Client: The target is the head decoration protein from Bacillales.

Its sequence is: MARVLEHENLIAGYQSHVVTEEIIVAPEQELSLGQVFALNENHQAVAVSGALTADDVYGIMADAVATSVGESKKAVCYVAGEFNSNKIILPVDAEVASYKVALRGKGIYLRSAISADIQEEE

The starting minibinder is: HRPTEEEIRRIFREDPEEGIRLYREYRKLIQSGADDSDEAVLINRIAIEAMYEWAQNQGLSQDEFLELLQ

Folding the sequences together gives this model.
């Protein structure tokens, strides 16, 4: 029996919901399942890189999608839900805490498997 | 025939292997461009949401759920 207790200690919950959206993946992308992504000026999904930061994240990829030069593809992403932080792909050198805060403001909650692992490994 | 939301959720309750096949079929259709209509994308979205709810009801970890998405 699975219960969700993190925000509602007095209310027994069995599961959380995810909310999905349709997106279009921009050309020249290789986005992995579980990867955070941002939207470019054309409202198409791109990797979080360069000048983009945690605050630019739009959602989490629900598919693995690769696009060529001049190609775009439709895909599905998550825009709300609860996810293990260990299963989310963040940019190189990303600080997980920054992404947890930014995503929480959007309705995406990353659970800290690192904290749970420390408590349970012993 | 394209399933309704209620039919997709019922499929996952009664025959989860068929539900997973439905999800994978629509994912492939969309990614290849063979059927990337708004309705095909909506079916794939509902299948993902139904599979997530089903997986949680079964007590699957997120690792196990992500394996189903492959």
């Amino acid at each position: 029996m699975a219960r969700v207790l993190e925000h509602e200690n007095l209310i027994a919950g069995y599961q959380s919901h995810v909310v999905t959206e349709e997106i279009i993946v921009a050309p020249e992308q290789e986005l992995s399942l579980g990867q955070v992504f941002a939207l470019n000026e054309n409202h198409q999904a791109v990797a979080v890189s360069g000048a983009l930061t945690a605050d630019d994240v739009y959602g989490i990829m629900a598919d693995a999608v690769a696009t060529s030069v001049g190609e775009s593809k439709k895909a599905v992403c998550y825009v709300a839900g609860e996810f293990n932080s260990n299963k989310i792909i963040l940019p190189v050198d990303a600080e997980v805490a920054s992404y947890k805060v930014a995503l929480r403001g959007k309705g995406i909650y990353l659970r800290s498997a690192i904290s749970a692992d420390i408590q349970e490994e012993e | 025939h394209r399933p309704t939301e209620e039919e997709i959720r019922r499929i996952f309750r009664e025959d989860p292997e068929e539900g997973i096949r439905l999800y994978r079929e629509y994912r492939k259709l969309i990614q290849s461009g063979a059927d990337d209509s708004d309705e095909a994308v909506l079916i794939n979205r509902i299948a993902i949401e139904a599979m997530y709810e089903w997986a949680q009801n079964q007590g699957l970890s997120q690792d196990e759920f992500l394996e189903l998405l492959q």

Consultant: Every structure and binding outcome here is a computed prediction, with no experimental measurement behind it.

Client: Is predicted binding to the target worse or better with Q62D in the binder?

Consultant: Far worse. Gln62, in helix 4, hydrogen-bonds to the backbone of target Glu82 and Asn84 and rests against Phe83 and Asn84. With aspartate, the binder cannot be placed reliably. The shorter, charged side chain probably lacks the reach and the hydrogen-bond donor this site needs. The starting design remains the baseline.

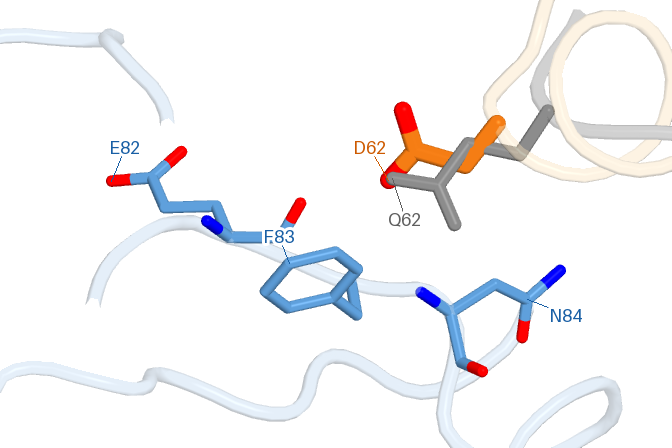
Q62D beside target Glu82, Phe83 and Asn84, with the old side chain gray, the new one orange and target residues blue. Throughout, dashed lines are the polar contacts of just the one model drawn; some don't hold up in repeat predictions, and the text doesn't count them.

Client: Does I30V favour binding or disfavour it?

Consultant: It is predicted to disfavour it. Ile30 in helix 2 leans on target Lys74, as does the smaller valine. However, binder Asp38 and Val41 lose their contacts with that lysine, and Gln56 leaves target Gln15. New packing by binder Asp36 and Asn44 apparently fails to compensate.

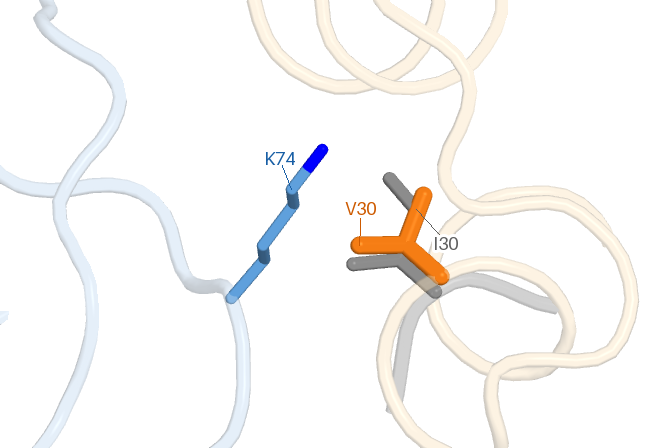
I30V beside target Lys74.

Client: Does R45K leave binding intact?

Consultant: No, it severely impairs predicted binding. Arg45 in helix 3 hydrogen-bonds to the backbone and side chain of target Thr20 and lies against Thr20, Glu21 and Val76. Lysine keeps the charge but yields no trustworthy complex, suggesting that arginine's broad, hydrogen-bonding guanidinium group matters.

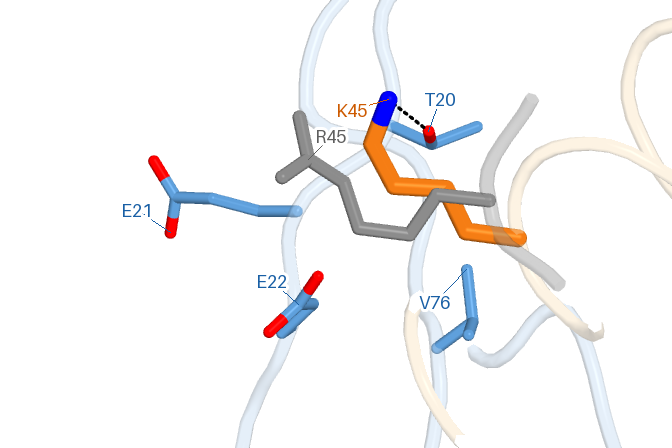
R45K with target Thr20, Glu21, Glu22 and Val76.

Client: If R45L went into the binder, would the complex be more or less stable?

Consultant: Much less stable, by prediction, with no dependable binding arrangement. Leucine offers a hydrophobic surface, but its side chain cannot reproduce arginine's hydrogen bonds to target Thr20, which probably explains the loss.

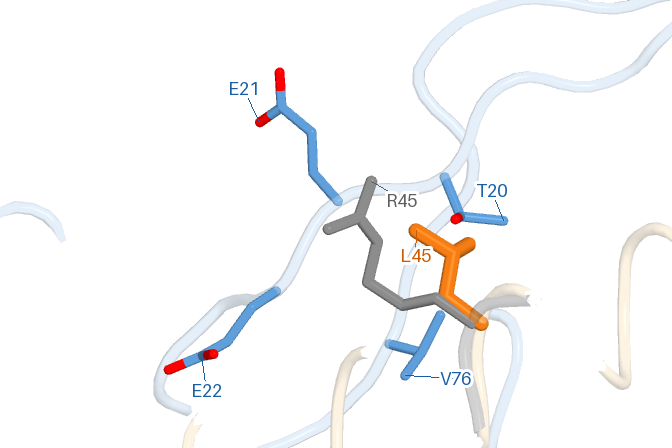
R45L laid onto the baseline pose, with target Thr20, Glu21, Glu22 and Val76.

Client: How does Q62V alter the way the binder recognises the target?

Consultant: Predicted recognition worsens sharply, and the binder's placement becomes uncertain. Valine is short, branched and nonpolar, so like aspartate it presumably cannot replace the amide that links Gln62 to the backbone of target Glu82 and Asn84.

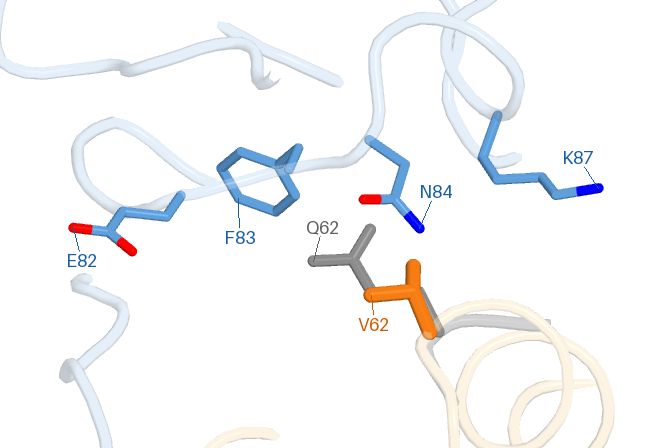
Q62V laid onto the baseline pose, with target Glu82, Phe83, Asn84 and Lys87.

Client: Is binding worse or better with D63A?

Consultant: It is predicted to be far worse. Binder Asp63 in helix 4 sits against target Lys87 and forms a salt bridge with it. Alanine removes the carboxylate, and no convincing complex emerges, which suggests that this charge pair helps anchor the helix.

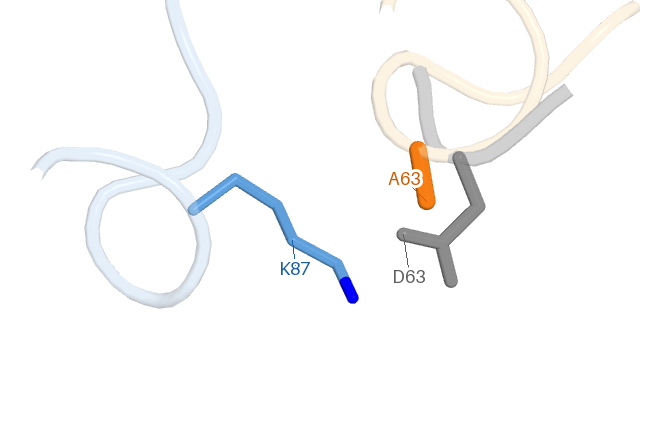
D63A beside target Lys87.

Client: Does Q56E favour binding or disfavour it?

Consultant: It disfavours it in the model. Gln56 in helix 3 rests against target Gln15, whereas glutamate only grazes Ser16. The two side chains are similar in shape, so the added negative charge may be responsible, though the contacts do not establish why.

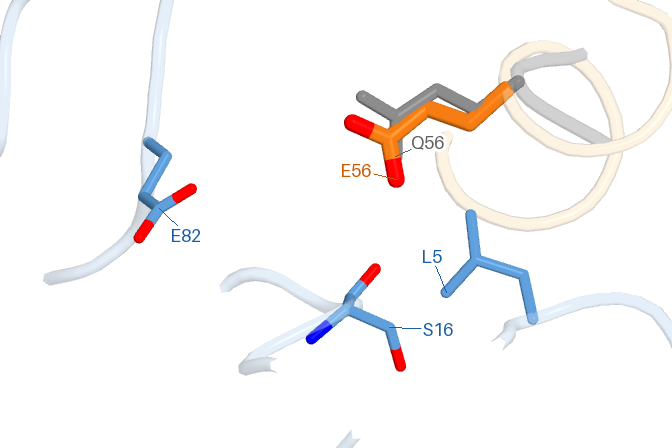
Q56E with target Leu5, Ser16 and Glu82, the old binder laid onto the new pose.

Client: Does D38L leave binding intact?

Consultant: No, it impairs predicted binding. Asp38 in helix 3 forms a salt bridge with target Lys74 while sitting near the like-charged Glu22. Leucine hardly reaches either, and binder Gln56 also loses target Gln15. The salt bridge seems worth more than relief from the repulsion.

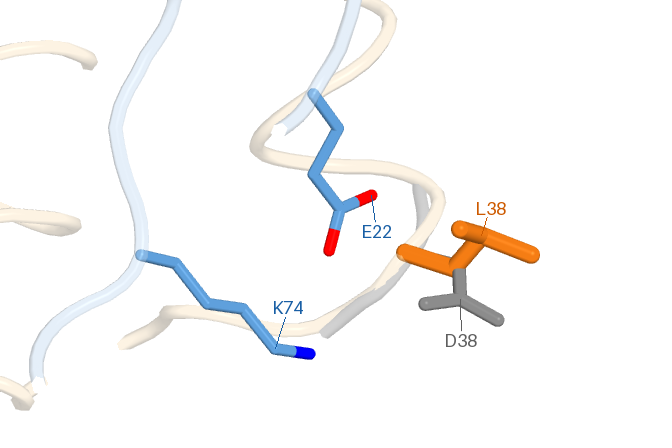
D38L with target Glu22 and Lys74.

Client: With L69R, would the complex be more or less stable?

Consultant: It is expected to be much less stable. Leu69 in helix 4 makes a hydrophobic contact with target Leu33, and the mutant has no reliable docking position. A long, charged arginine is probably a poor partner for that nonpolar spot.

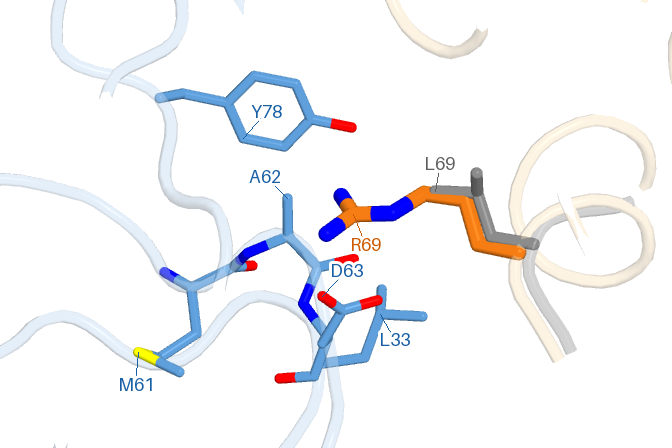
L69R laid onto the baseline pose, with target Leu33, Met61, Ala62, Asp63 and Tyr78.

Client: How does R27K alter recognition of the target?

Consultant: Predicted recognition improves, and this mutant becomes the baseline. In helix 2, lysine lies against target Asp63 just as arginine does, keeping a positive charge beside the acid. Elsewhere, binder Tyr52 gains contact with target His17, while Gln56 loses target Gln15. These small shifts do not clearly explain the gain.

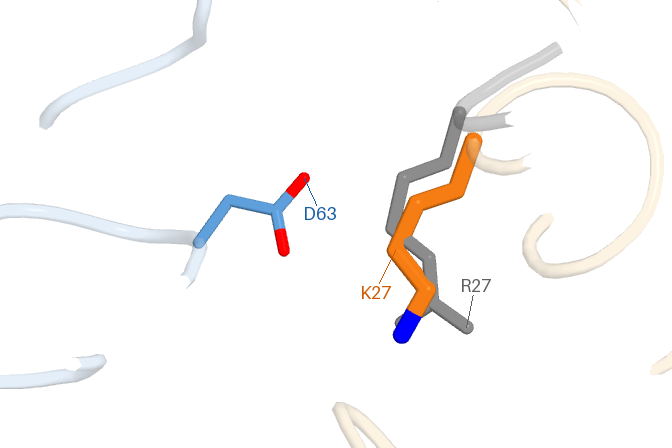
R27K beside target Asp63.

Client: On that baseline, is binding worse or better with L42R?

Consultant: Far worse, in the prediction. Neither leucine nor arginine at this helix 3 position touches the target steadily, and binder Gln56 even gains a hydrogen bond to the backbone of target Ser16. The contacts leave the loss unexplained, although leucine might support the binder's own fold.

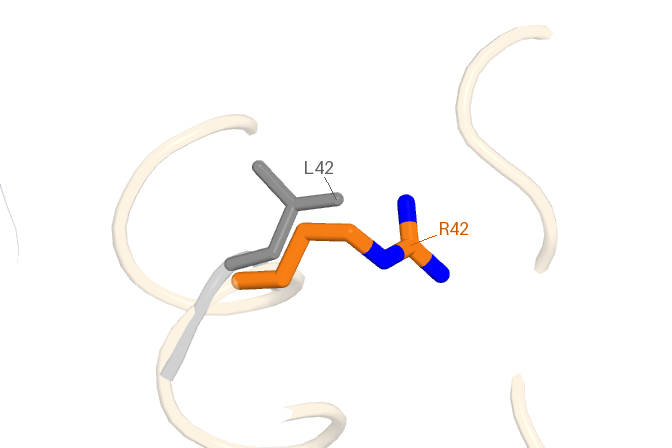
L42R, with no target residue close enough to be drawn.

Client: Does L69W favour binding or disfavour it?

Consultant: It strongly disfavours modelled binding. Leucine meets target Leu33, but with tryptophan the binder finds no well-defined position. Hydrophobicity alone seems insufficient here, and since tryptophan and arginine are both larger than leucine, space may be limiting.

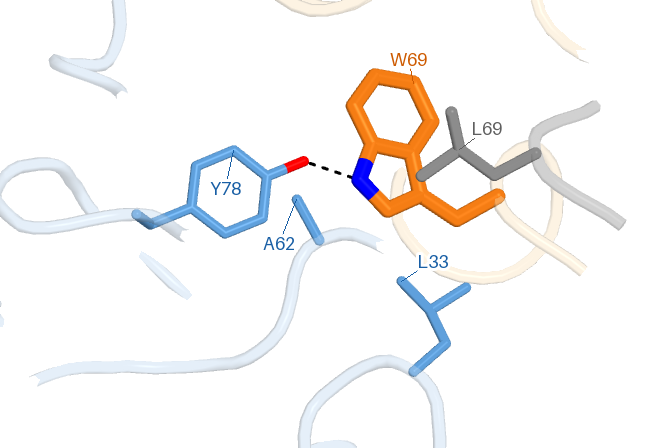
L69W with target Leu33, Ala62 and Tyr78.

Client: Does V41L leave binding intact?

Consultant: No, predicted binding suffers badly. Val41 in helix 3 nestles against target Glu22 and Lys74, and the leucine mutant cannot be positioned with confidence. The longer side chain may hold the helix too far from the target's strands.

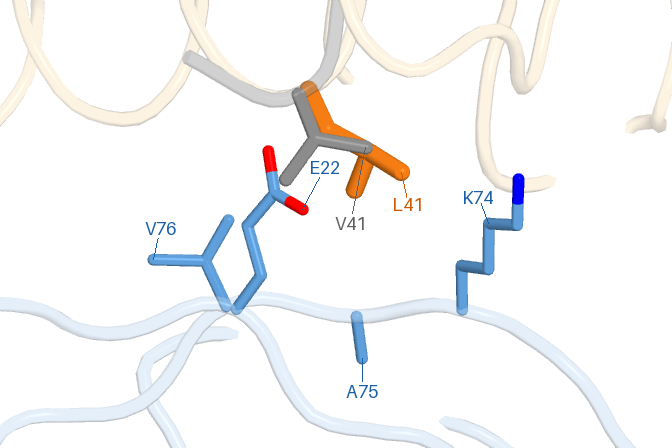
V41L with target Glu22, Lys74, Ala75 and Val76.

Client: If Q62L went in, would the complex be more or less stable?

Consultant: Much less stable, as modelled. Leucine keeps glutamine's contact with target Phe83 and Asn84 but loses the hydrogen bonds to the backbone of Glu82 and Asn84. Together with the aspartate and valine mutants, this suggests that filling the space cannot replace the amide.

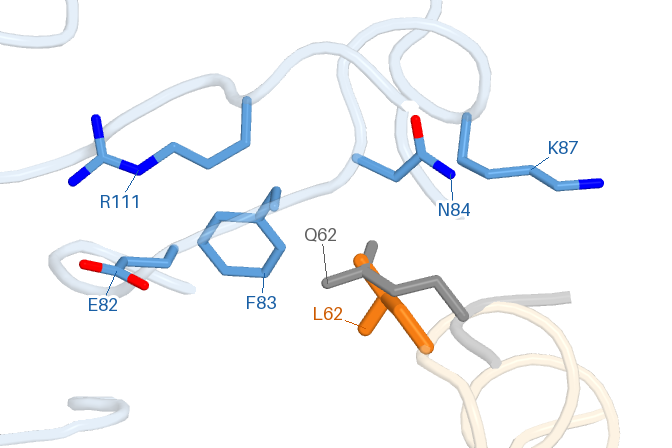
Q62L with target Glu82, Phe83, Asn84, Lys87 and Arg111.

Client: How does V41I alter recognition?

Consultant: Computed recognition worsens greatly. Isoleucine still touches target Glu22 and Lys74, and binder Lys27 gains a salt bridge with target Asp63, so the contacts offer no clear cause. Because leucine also fares badly, even one extra carbon may be too much here.

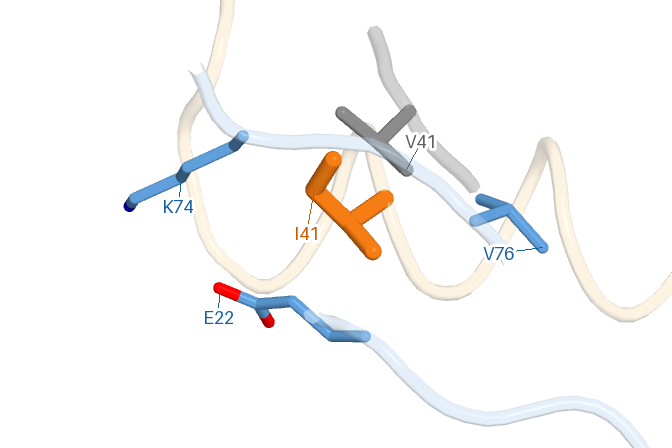
V41I with target Glu22, Lys74 and Val76.

Client: Is binding worse or better with D63Q?

Consultant: Predicted binding is far worse, and the complex has no credible geometry. Glutamine is polar but neutral, so it cannot keep the salt bridge from binder Asp63 to target Lys87. As with alanine, the missing negative charge is the likely cause.

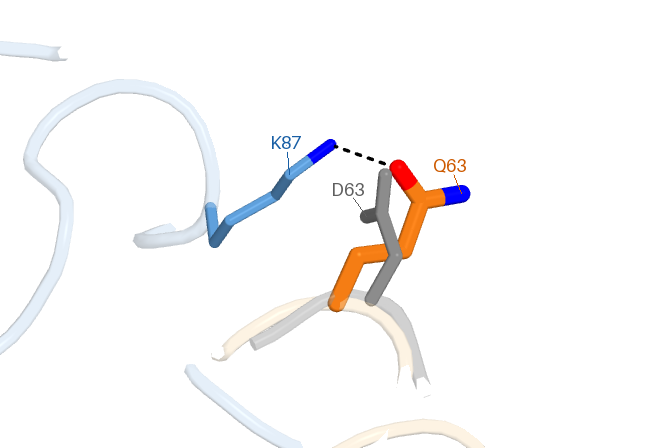
D63Q beside target Lys87.

Client: Does L66F favour binding or disfavour it?

Consultant: It is predicted to favour it. In the baseline, Leu66 of helix 4 contacts only target Lys87, whereas phenylalanine reaches Leu33 and Phe83 as well. The ring probably covers this hydrophobic patch more fully. Binder Asp63 loses its packing against Lys87 but keeps the salt bridge, and Gln56 picks up target Ser16. The baseline is now R27K/L66F.

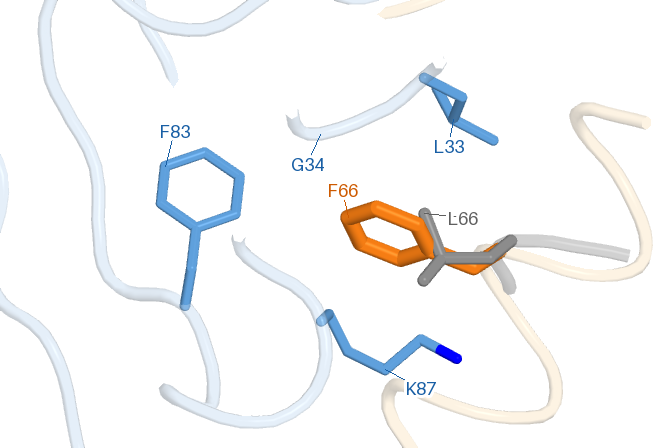
L66F with target Leu33, Gly34, Phe83 and Lys87.

Client: Does E49Q leave binding intact?

Consultant: No, it impairs modelled binding. Glu49 in helix 3 lies against target Val18 and Thr20, hydrogen-bonding to the threonine's backbone and side chain. Glutamine keeps the side-chain bond, but its backbone bond moves to Val18 and the packing disappears. Binder Tyr52 also loses its bond to target Glu82, and Gln56 leaves target Ser16. New contacts from binder Leu42 and Arg45 to target Glu22 apparently do not make up for this.

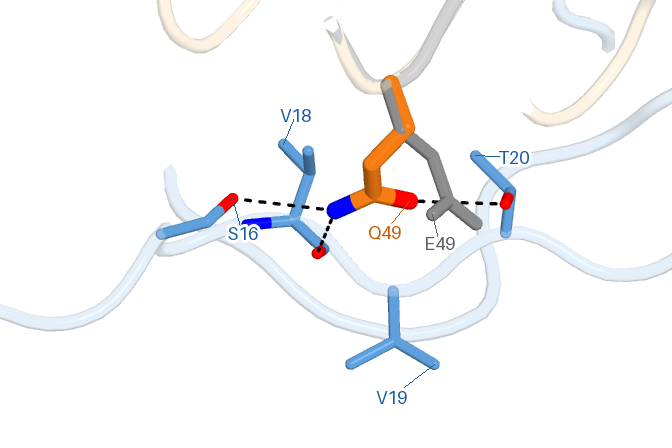
E49Q with target Ser16, Val18, Val19 and Thr20, the old binder laid onto the new pose.

Client: With Q56K, would the complex be more or less stable?

Consultant: About equally stable, by prediction, so the baseline stays. Gln56 rests against target Ser16, while lysine only brushes Tyr14 and Ser16. That contact seems dispensable, which fits the idea that glutamate's penalty comes from its negative charge.

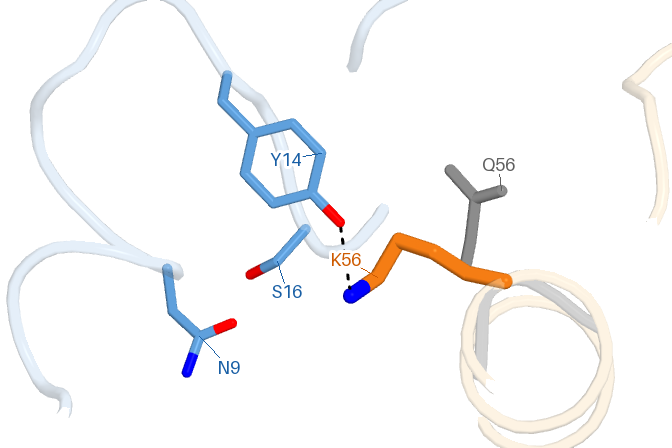
Q56K with target Asn9, Tyr14 and Ser16, the old binder laid onto the new pose.

Client: Which design comes out best overall?

Consultant: R27K/L66F, which has a confidently modelled interface and is predicted to bind far better than the starting design.

Its sequence is: HRPTEEEIRRIFREDPEEGIRLYREYKKLIQSGADDSDEAVLINRIAIEAMYEWAQNQGLSQDEFFELLQ

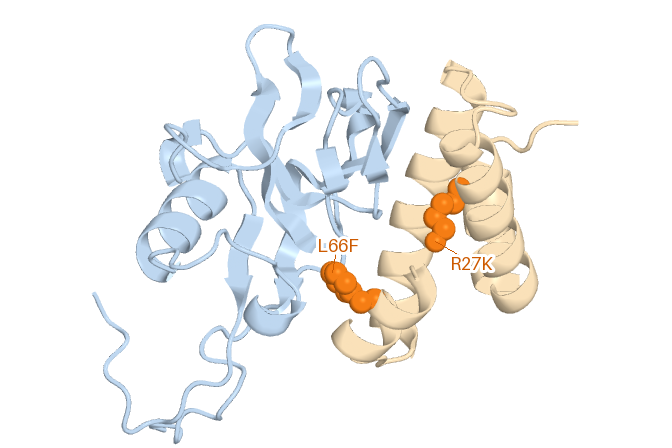
The whole final complex, with the target pale blue, the binder pale orange and the side chains of R27K/L66F as orange spheres.

Client: What does this target want from a binder?

Consultant: The predictions favour polar side chains that reach the target's backbone. On the binder, that means arginine at 45 and glutamate at 49 for target Thr20, and glutamine at 62 for target Glu82 and Asn84. They also favour aspartates at binder positions 38 and 63, paired with target Lys74 and Lys87 respectively, and lysine over arginine at 27, beside target Asp63.

The binder's nonpolar contacts appear to need the right size: phenylalanine at 66 for the target's Leu33 and Phe83 patch, leucine at 69, isoleucine at 30 and valine at 41. Binder Ile48 and Tyr52 also line the interface, but no substitution tests them.

The predictions argue against enlarging 41 or 69, shortening 30, neutralising the acids at 38, 49 or 63, or replacing Arg45 or Gln62. They also disfavour arginine at 42, despite its lack of steady target contact, and glutamate at 56, where lysine is tolerated.